Scientist: The target is the cell division protein ZapA from Pectinatus: MENKLTIDIYGEQYPIKGDVDIEYMKELADVVDTKMRELVKKNQYLPIQRIGVLTALHLADDYFRLKKDYDDLIKLLDK

The starting nanobody, numbered sequentially, is: EVQLVESGGGLVQPGRSLTLSCAASGFPVSLSIMTWYRQAPGKQRELVAFISGNEPKYADSVKGRFTISRDNAKNSIYLQMNSLRPEDTALYYCAARVPPGLARGENYNYWGQGTQVTVSS

Predicted structure:
């Protein structure tokens, strides 16, 4: 079912429309917003666009680490 | 900070059921790999089940008897244990593998203190 949602990330609003889980999208927005605010504190002189790129890089790293953990758990179950 | 609190353990007769709960705080269970382990006296800790996304996985020894589930609204996971056997007697641990950006901490692996399940007649 198609939903309409406006999410807020670091003071900017993004309208999203489609077959999306509203609570899931809010959780994603909170993750991104939190990471951006942490990176701004550590990089006070960087433009927000650079903060956005750094946020994406950190989240990509998290994805690969979690993927490795998943693969390791699968291997453990095979034993 | 990050905290995992297990509950629901107890003494039950063989063939009965128990539901274990693990309440998490400081990170979202929905974006983490949530795991149940158990350790019987004198034995090594063993993986019982884990859930990643909506995909549960089970050790062969519990497949068909145990069900892991997640409640994102309560930020909790559960282990429904049916047809319990004396061999299921153990201290059961909830564990989480949390991406560093989500836990607001230095550690990637988090463990609860465990809840005791004893199956005996």
């Amino acid at each position: 079912m198609e939903n309409k949602l406006t999410i807020d990330i670091y003071g900017e609003q993004y309208p999203i429309k489609g077959d999306v889980d509203i609570e899931y999208m809010k959780e994603l927005a909170d993750v991104v917003d939190t990471k951006m605010r942490e990176l701004v504190k550590k990089n006070q002189y960087l433009p927000i666009q650079r903060i956005g790129v750094l946020t994406a890089l950190h989240l990509a790293d998290d994805y690969f680490r979690l993927k490795k953990d998943y693969d390791d758990l699968i291997k453990l179950l095979d034993k | 900070e990050v905290q995992l609190v297990e509950s629901g353990g107890g003494l039950v007769q063989p063939g009965r059921s128990l539901t274990l709960s693990c309440a998490a705080s400081g990170f979202p269970v929905s974006l983490s790999i949530m795991t149940w382990y158990r350790q019987a006296p004198g034995k090594q800790r063993e993986l019982v089940a884990f859930i990643s996304g909506n995909e549960p996985k089970y050790a062969d020894s519990v497949k068909g008897r145990f069900t892991i589930s997640r409640d994102n609204a309560k930020n909790s996971i559960y282990l429904q244990m049916n047809s319990l056997r004396p061999e299921d007697t153990a201290l059961y641990y909830c564990a989480a593998r949390v991406p560093p950006g989500l836990a607001r901490g230095e550690n990637y692996n988090y463990w609860g203190q465990g809840t005791q399940v004893t199956v005996s007649s």

Colleague: All structures and effects on binding here are computed, not measured.

Scientist: The binder's F50, in CDR2, lies against the target's Y70, L73, I74 and L77. What does F50W do?

Colleague: Predicted binding is far weaker. The mutant has no reliable modelled placement, so I can only infer that tryptophan is too bulky for this patch.

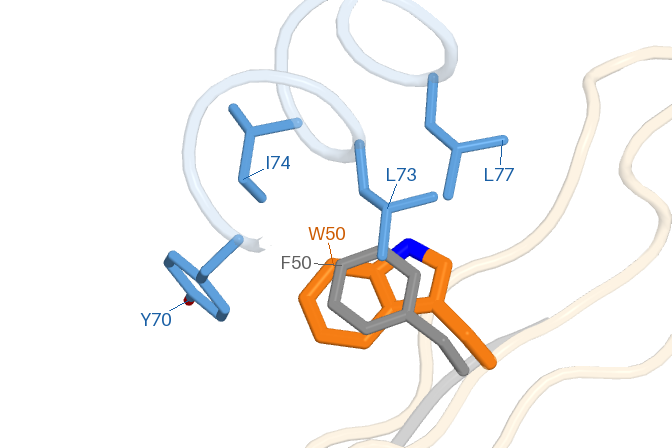
F50W is shown with the old side chain gray, the new one orange, and target residues Y70, L73, I74 and L77 blue. Only one of the repeated predictions is pictured each time, with dashes for its possible hydrogen bonds; some don't hold up in repeat predictions, and the text doesn't count them.

Scientist: Also in CDR2, K57 rests on the target's I74. What about K57N?

Colleague: It is predicted to be harmless, and the starting design remains the incumbent. Asparagine only grazes ZapA's Y70, I74 and L77, suggesting that the lysine's contact contributes little.

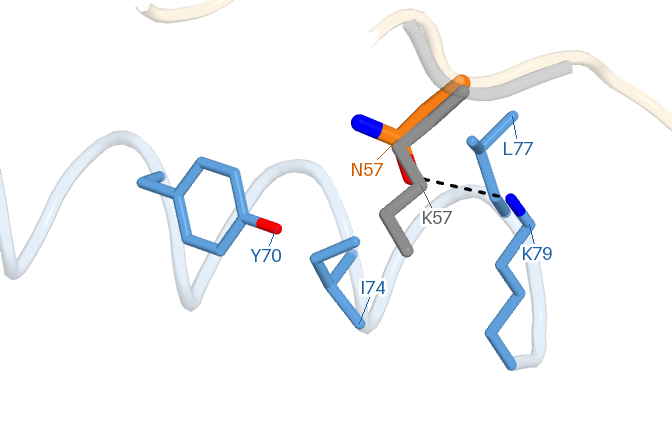
K57N is shown with target residues Y70, I74, L77 and K79.

Scientist: S30, in CDR1, hydrogen-bonds to the target's E27. How does S30R fare?

Colleague: Predicted affinity is higher, making this mutant the incumbent. Arginine forms a salt bridge with ZapA's D21 and lies against Y24. Its length and positive charge probably suit this acidic patch.

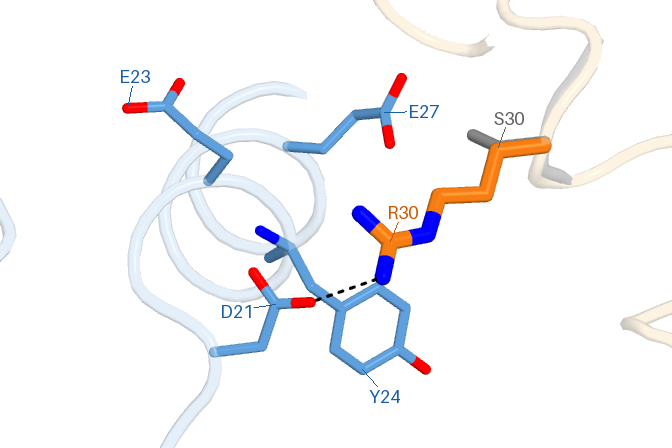
S30R is shown with target residues D21, E23, Y24 and E27.

Scientist: And T35S, where the CDR1 threonine just brushes the target's L73?

Colleague: Predicted binding holds steady, so the incumbent keeps threonine. Serine brushes the same leucine, and the missing methyl group appears unimportant.

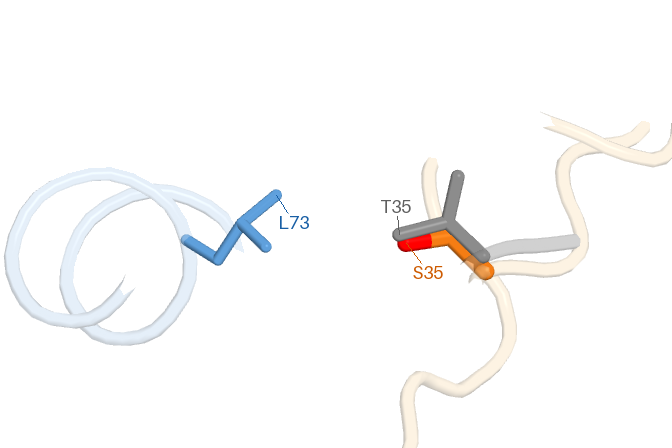
T35S is shown beside the target's L73.

Scientist: In CDR3, L102 sits against the target's V31. What happens with L102V?

Colleague: The mutation is predicted to be helpful and joins S30R in the incumbent. The shorter valine hardly reaches V31, so the contacts do not explain the gain.

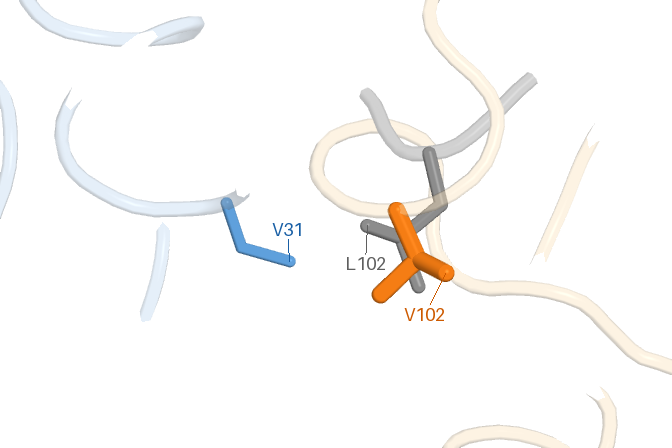
L102V is shown beside the target's V31.

Scientist: Y58, in CDR2, skims the target's L77. Does Y58H matter?

Colleague: Predicted affinity is about the same, and tyrosine stays. Histidine makes similarly faint contact, which suggests a peripheral position.

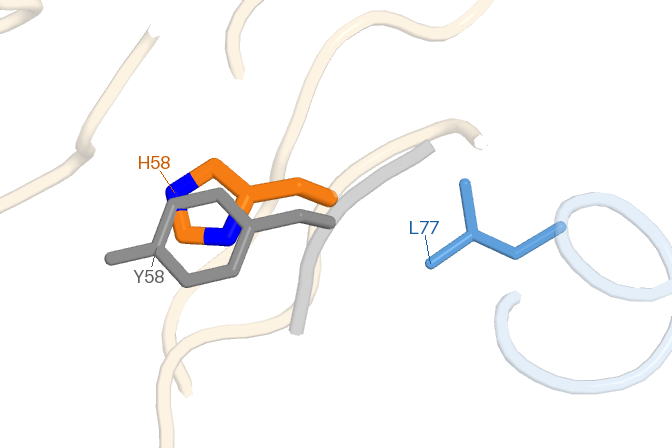
Y58H is shown beside the target's L77.

Scientist: CDR3's R97 lies against the target's D69 and forms a salt bridge with it. What about R97I?

Colleague: It is predicted to be harmless, but is not kept. Isoleucine contacts ZapA's D69 and L73. The salt bridge goes, as do binder I33's contacts with those two residues and binder G101's hydrogen bond to target D62. The new nonpolar packing may offset those losses.

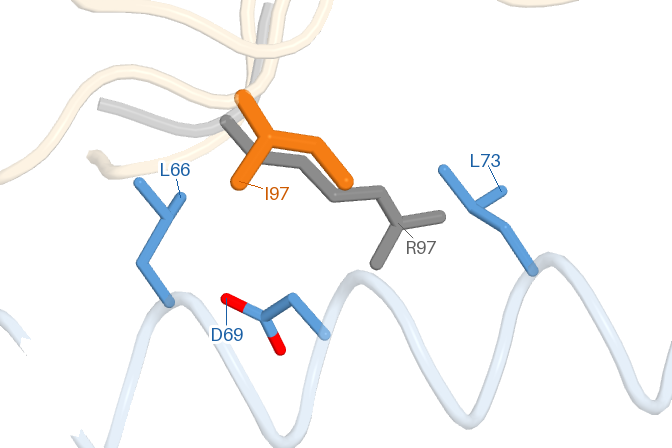
R97I is shown with target residues L66, D69 and L73.

Scientist: A59, in CDR2, hardly reaches the target's L77. What does A59Q change?

Colleague: Essentially nothing in predicted binding, so the incumbent stands. Glutamine only grazes that leucine too, apparently finding no partner for its amide.

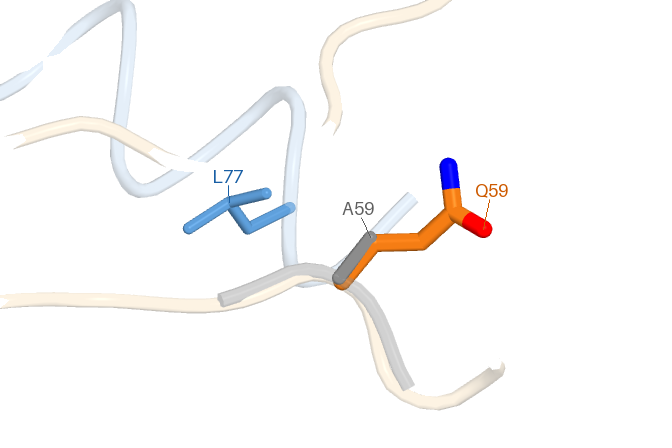
A59Q is shown beside the target's L77.

Scientist: The incumbent's R30 now forms salt bridges with the target's D21 and E27, and rests against Y24 and E27. What about reverting it with R30S?

Colleague: Predicted affinity is lower, so arginine stays. Serine offers just a hydrogen bond to E27, supporting the idea that reach and charge matter here.

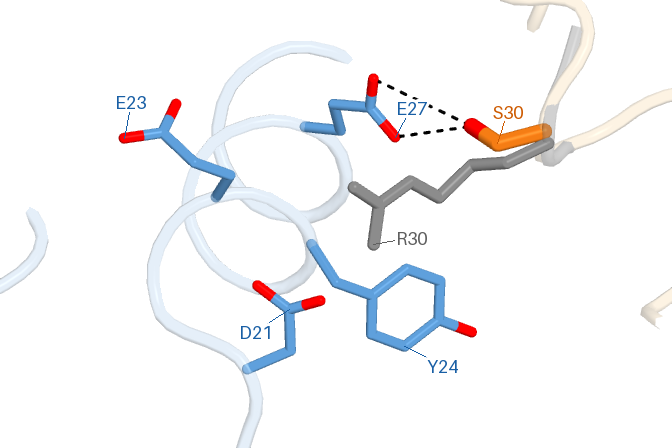
R30S is shown with target residues D21, E23, Y24 and E27.

Scientist: Its CDR1 neighbour L31 leans on the target's Y24. How does L31N do?

Colleague: This mutation is predicted to be harmful and is dropped. Asparagine only brushes ZapA's V31 and L66. The binder's T35 and V102 gain contacts with target L73 and L39, respectively, but R30 loses its salt bridge to target D21, and G101 its hydrogen bond to target D62. Leucine's packing may help seat the binder.

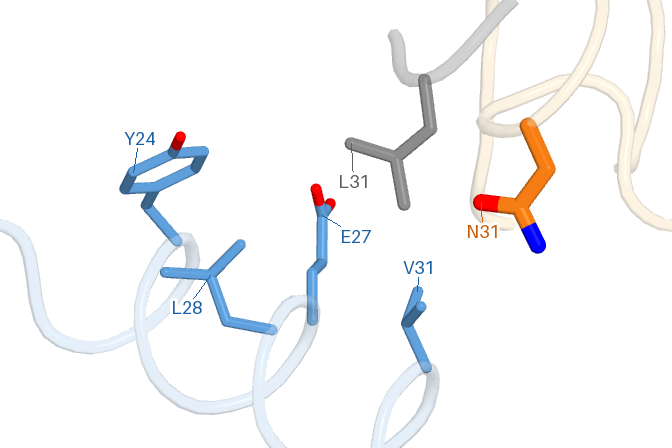
L31N is shown with target residues Y24, E27, L28 and V31.

Scientist: Back at the binder's A59, with its faint contact to target L77, what does A59I do?

Colleague: Predicted affinity hardly moves, and alanine remains. Isoleucine still only skims L77. As with glutamine, a larger side chain seems to find little to grip.

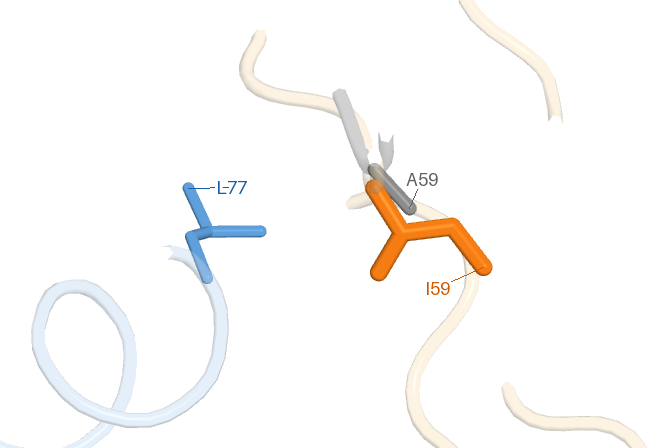
A59I is shown beside the target's L77.

Scientist: N109, in CDR3, has no lasting contact with ZapA. What about N109D?

Colleague: The change is predicted to be harmless and is not carried forward. Aspartate makes no consistent contact either, so its charge probably lies too far out to matter.

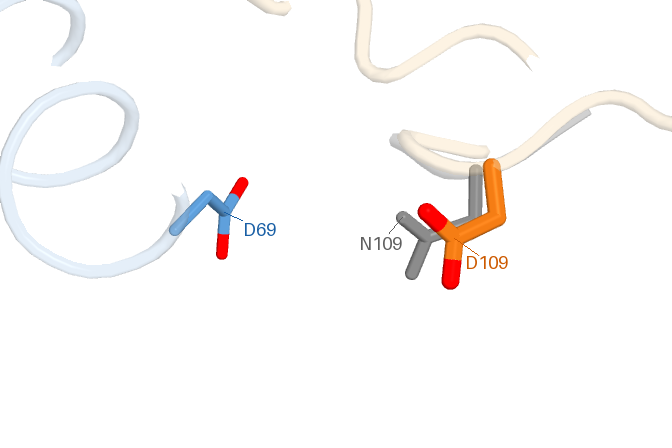
N109D is shown with the target's D69.

Scientist: What if L31R replaces the binder leucine that rests on the target's Y24?

Colleague: Predicted binding is much weaker, and leucine stays. Arginine merely grazes ZapA's Y24, E27 and L66. The binder's R30 loses its hold on target D21 and Y24, and G101 loses its hydrogen bond to target D62. Together with L31N, this suggests the position needs a nonpolar side chain.

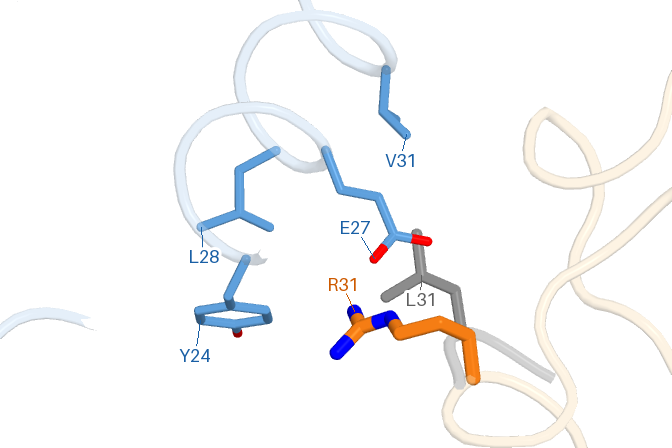
L31R is shown with target residues Y24, E27, L28 and V31.

Scientist: In the incumbent, CDR3's P100 lightly touches the target's D62 and R65. How does P100Y compare?

Colleague: The two are about level in predicted affinity, so proline is retained. Tyrosine lies against R65 and its backbone hydrogen-bonds to D62. The contacts do not explain why this brings no gain.

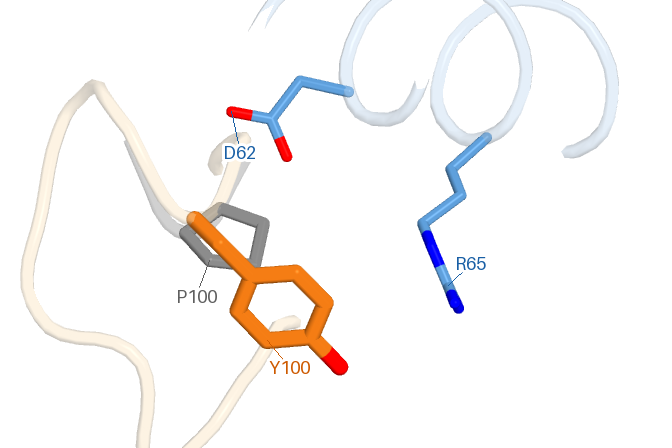
P100Y is shown with target residues D62 and R65.

Scientist: I33, in CDR1, nestles among the target's L66, D69, Y70 and L73. And I33L?

Colleague: The swap is predicted to be harmless, leaving the incumbent in place. Leucine touches the same residues, so similar size and nonpolar character seem to suffice, whatever the branching.

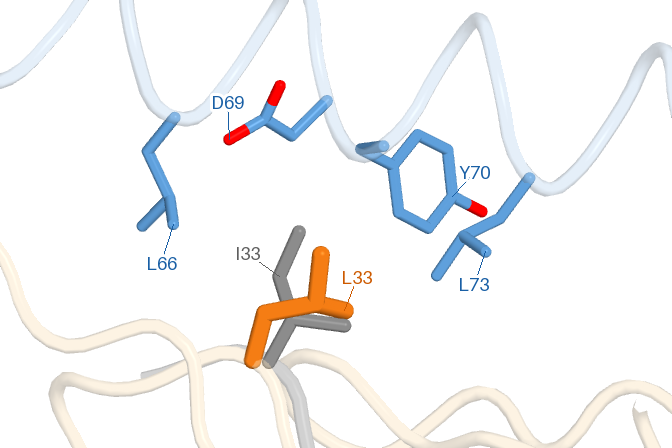
I33L is shown with target residues L66, D69, Y70 and L73.

Scientist: Y58F removes the hydroxyl from the binder tyrosine that skims target L77. What follows?

Colleague: Predicted binding is essentially unchanged, and Y58 stays. Phenylalanine also just skims the leucine. As with histidine, the kind of ring appears to matter little.

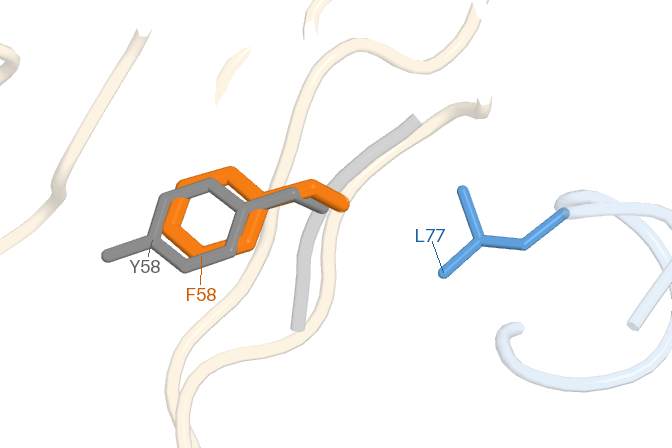
Y58F is shown beside the target's L77.

Scientist: CDR3's G101 hydrogen-bonds through its backbone to the target's D62. What does G101A do?

Colleague: Predicted binding is stronger, and this mutant becomes the incumbent. Alanine keeps the hydrogen bond, while binder I33 loses contact with target D69. The contacts do not account for the gain, though alanine may steady the loop by restricting its backbone.

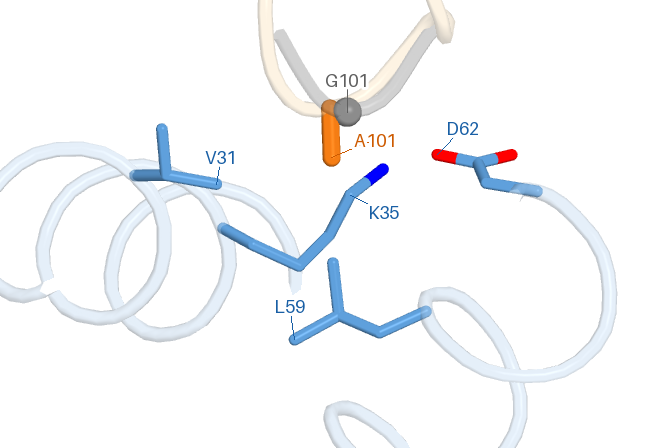
G101A is shown with target residues V31, K35, L59 and D62.

Scientist: Which design comes out best overall?

Colleague: S30R+L102V+G101A, with far higher predicted affinity than the start and a moderately confident modelled interface. Its sequence is: EVQLVESGGGLVQPGRSLTLSCAASGFPVRLSIMTWYRQAPGKQRELVAFISGNEPKYADSVKGRFTISRDNAKNSIYLQMNSLRPEDTALYYCAARVPPAVARGENYNYWGQGTQVTVSS

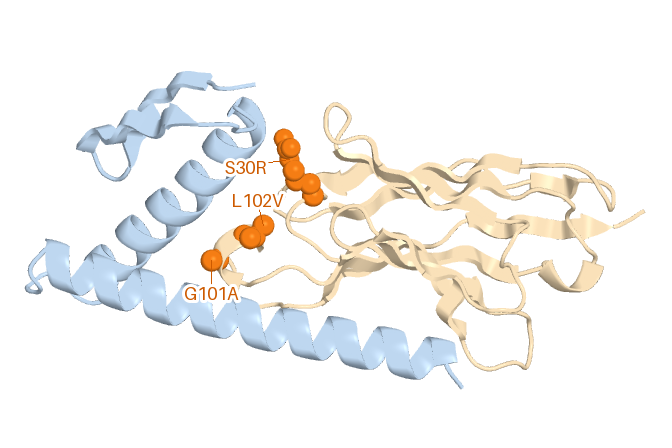
The final complex is shown with ZapA pale blue, the nanobody pale orange, and the side chains changed by S30R+L102V+G101A as orange spheres.

Scientist: So what does this target want from a binder?

Colleague: The predictions favor nonpolar cover for ZapA's helical face from L66 to L77, supplied by the binder's I33, L47 and F50, with E55 hydrogen-bonding to target Y70. Leucine also serves at position 33. At the target's D21, Y24 and E27, they favor a long, positive side chain at binder position 30, beside leucine at 31.

In CDR3, they favor alanine at 101, keeping the backbone hydrogen bond to target D62, and valine over leucine at 102. In the final model, binder R104 also engages target D30 and T34, while P99 and Y108 lie along the target helix from D62 to D69, though no mutant tests these three.

The substitutions tried at binder positions 35, 57, 58, 59, 97, 100 and 109 make little predicted difference. What the predictions advise against is enlarging F50 to tryptophan, shortening R30 to serine, or putting a polar or charged side chain in place of L31.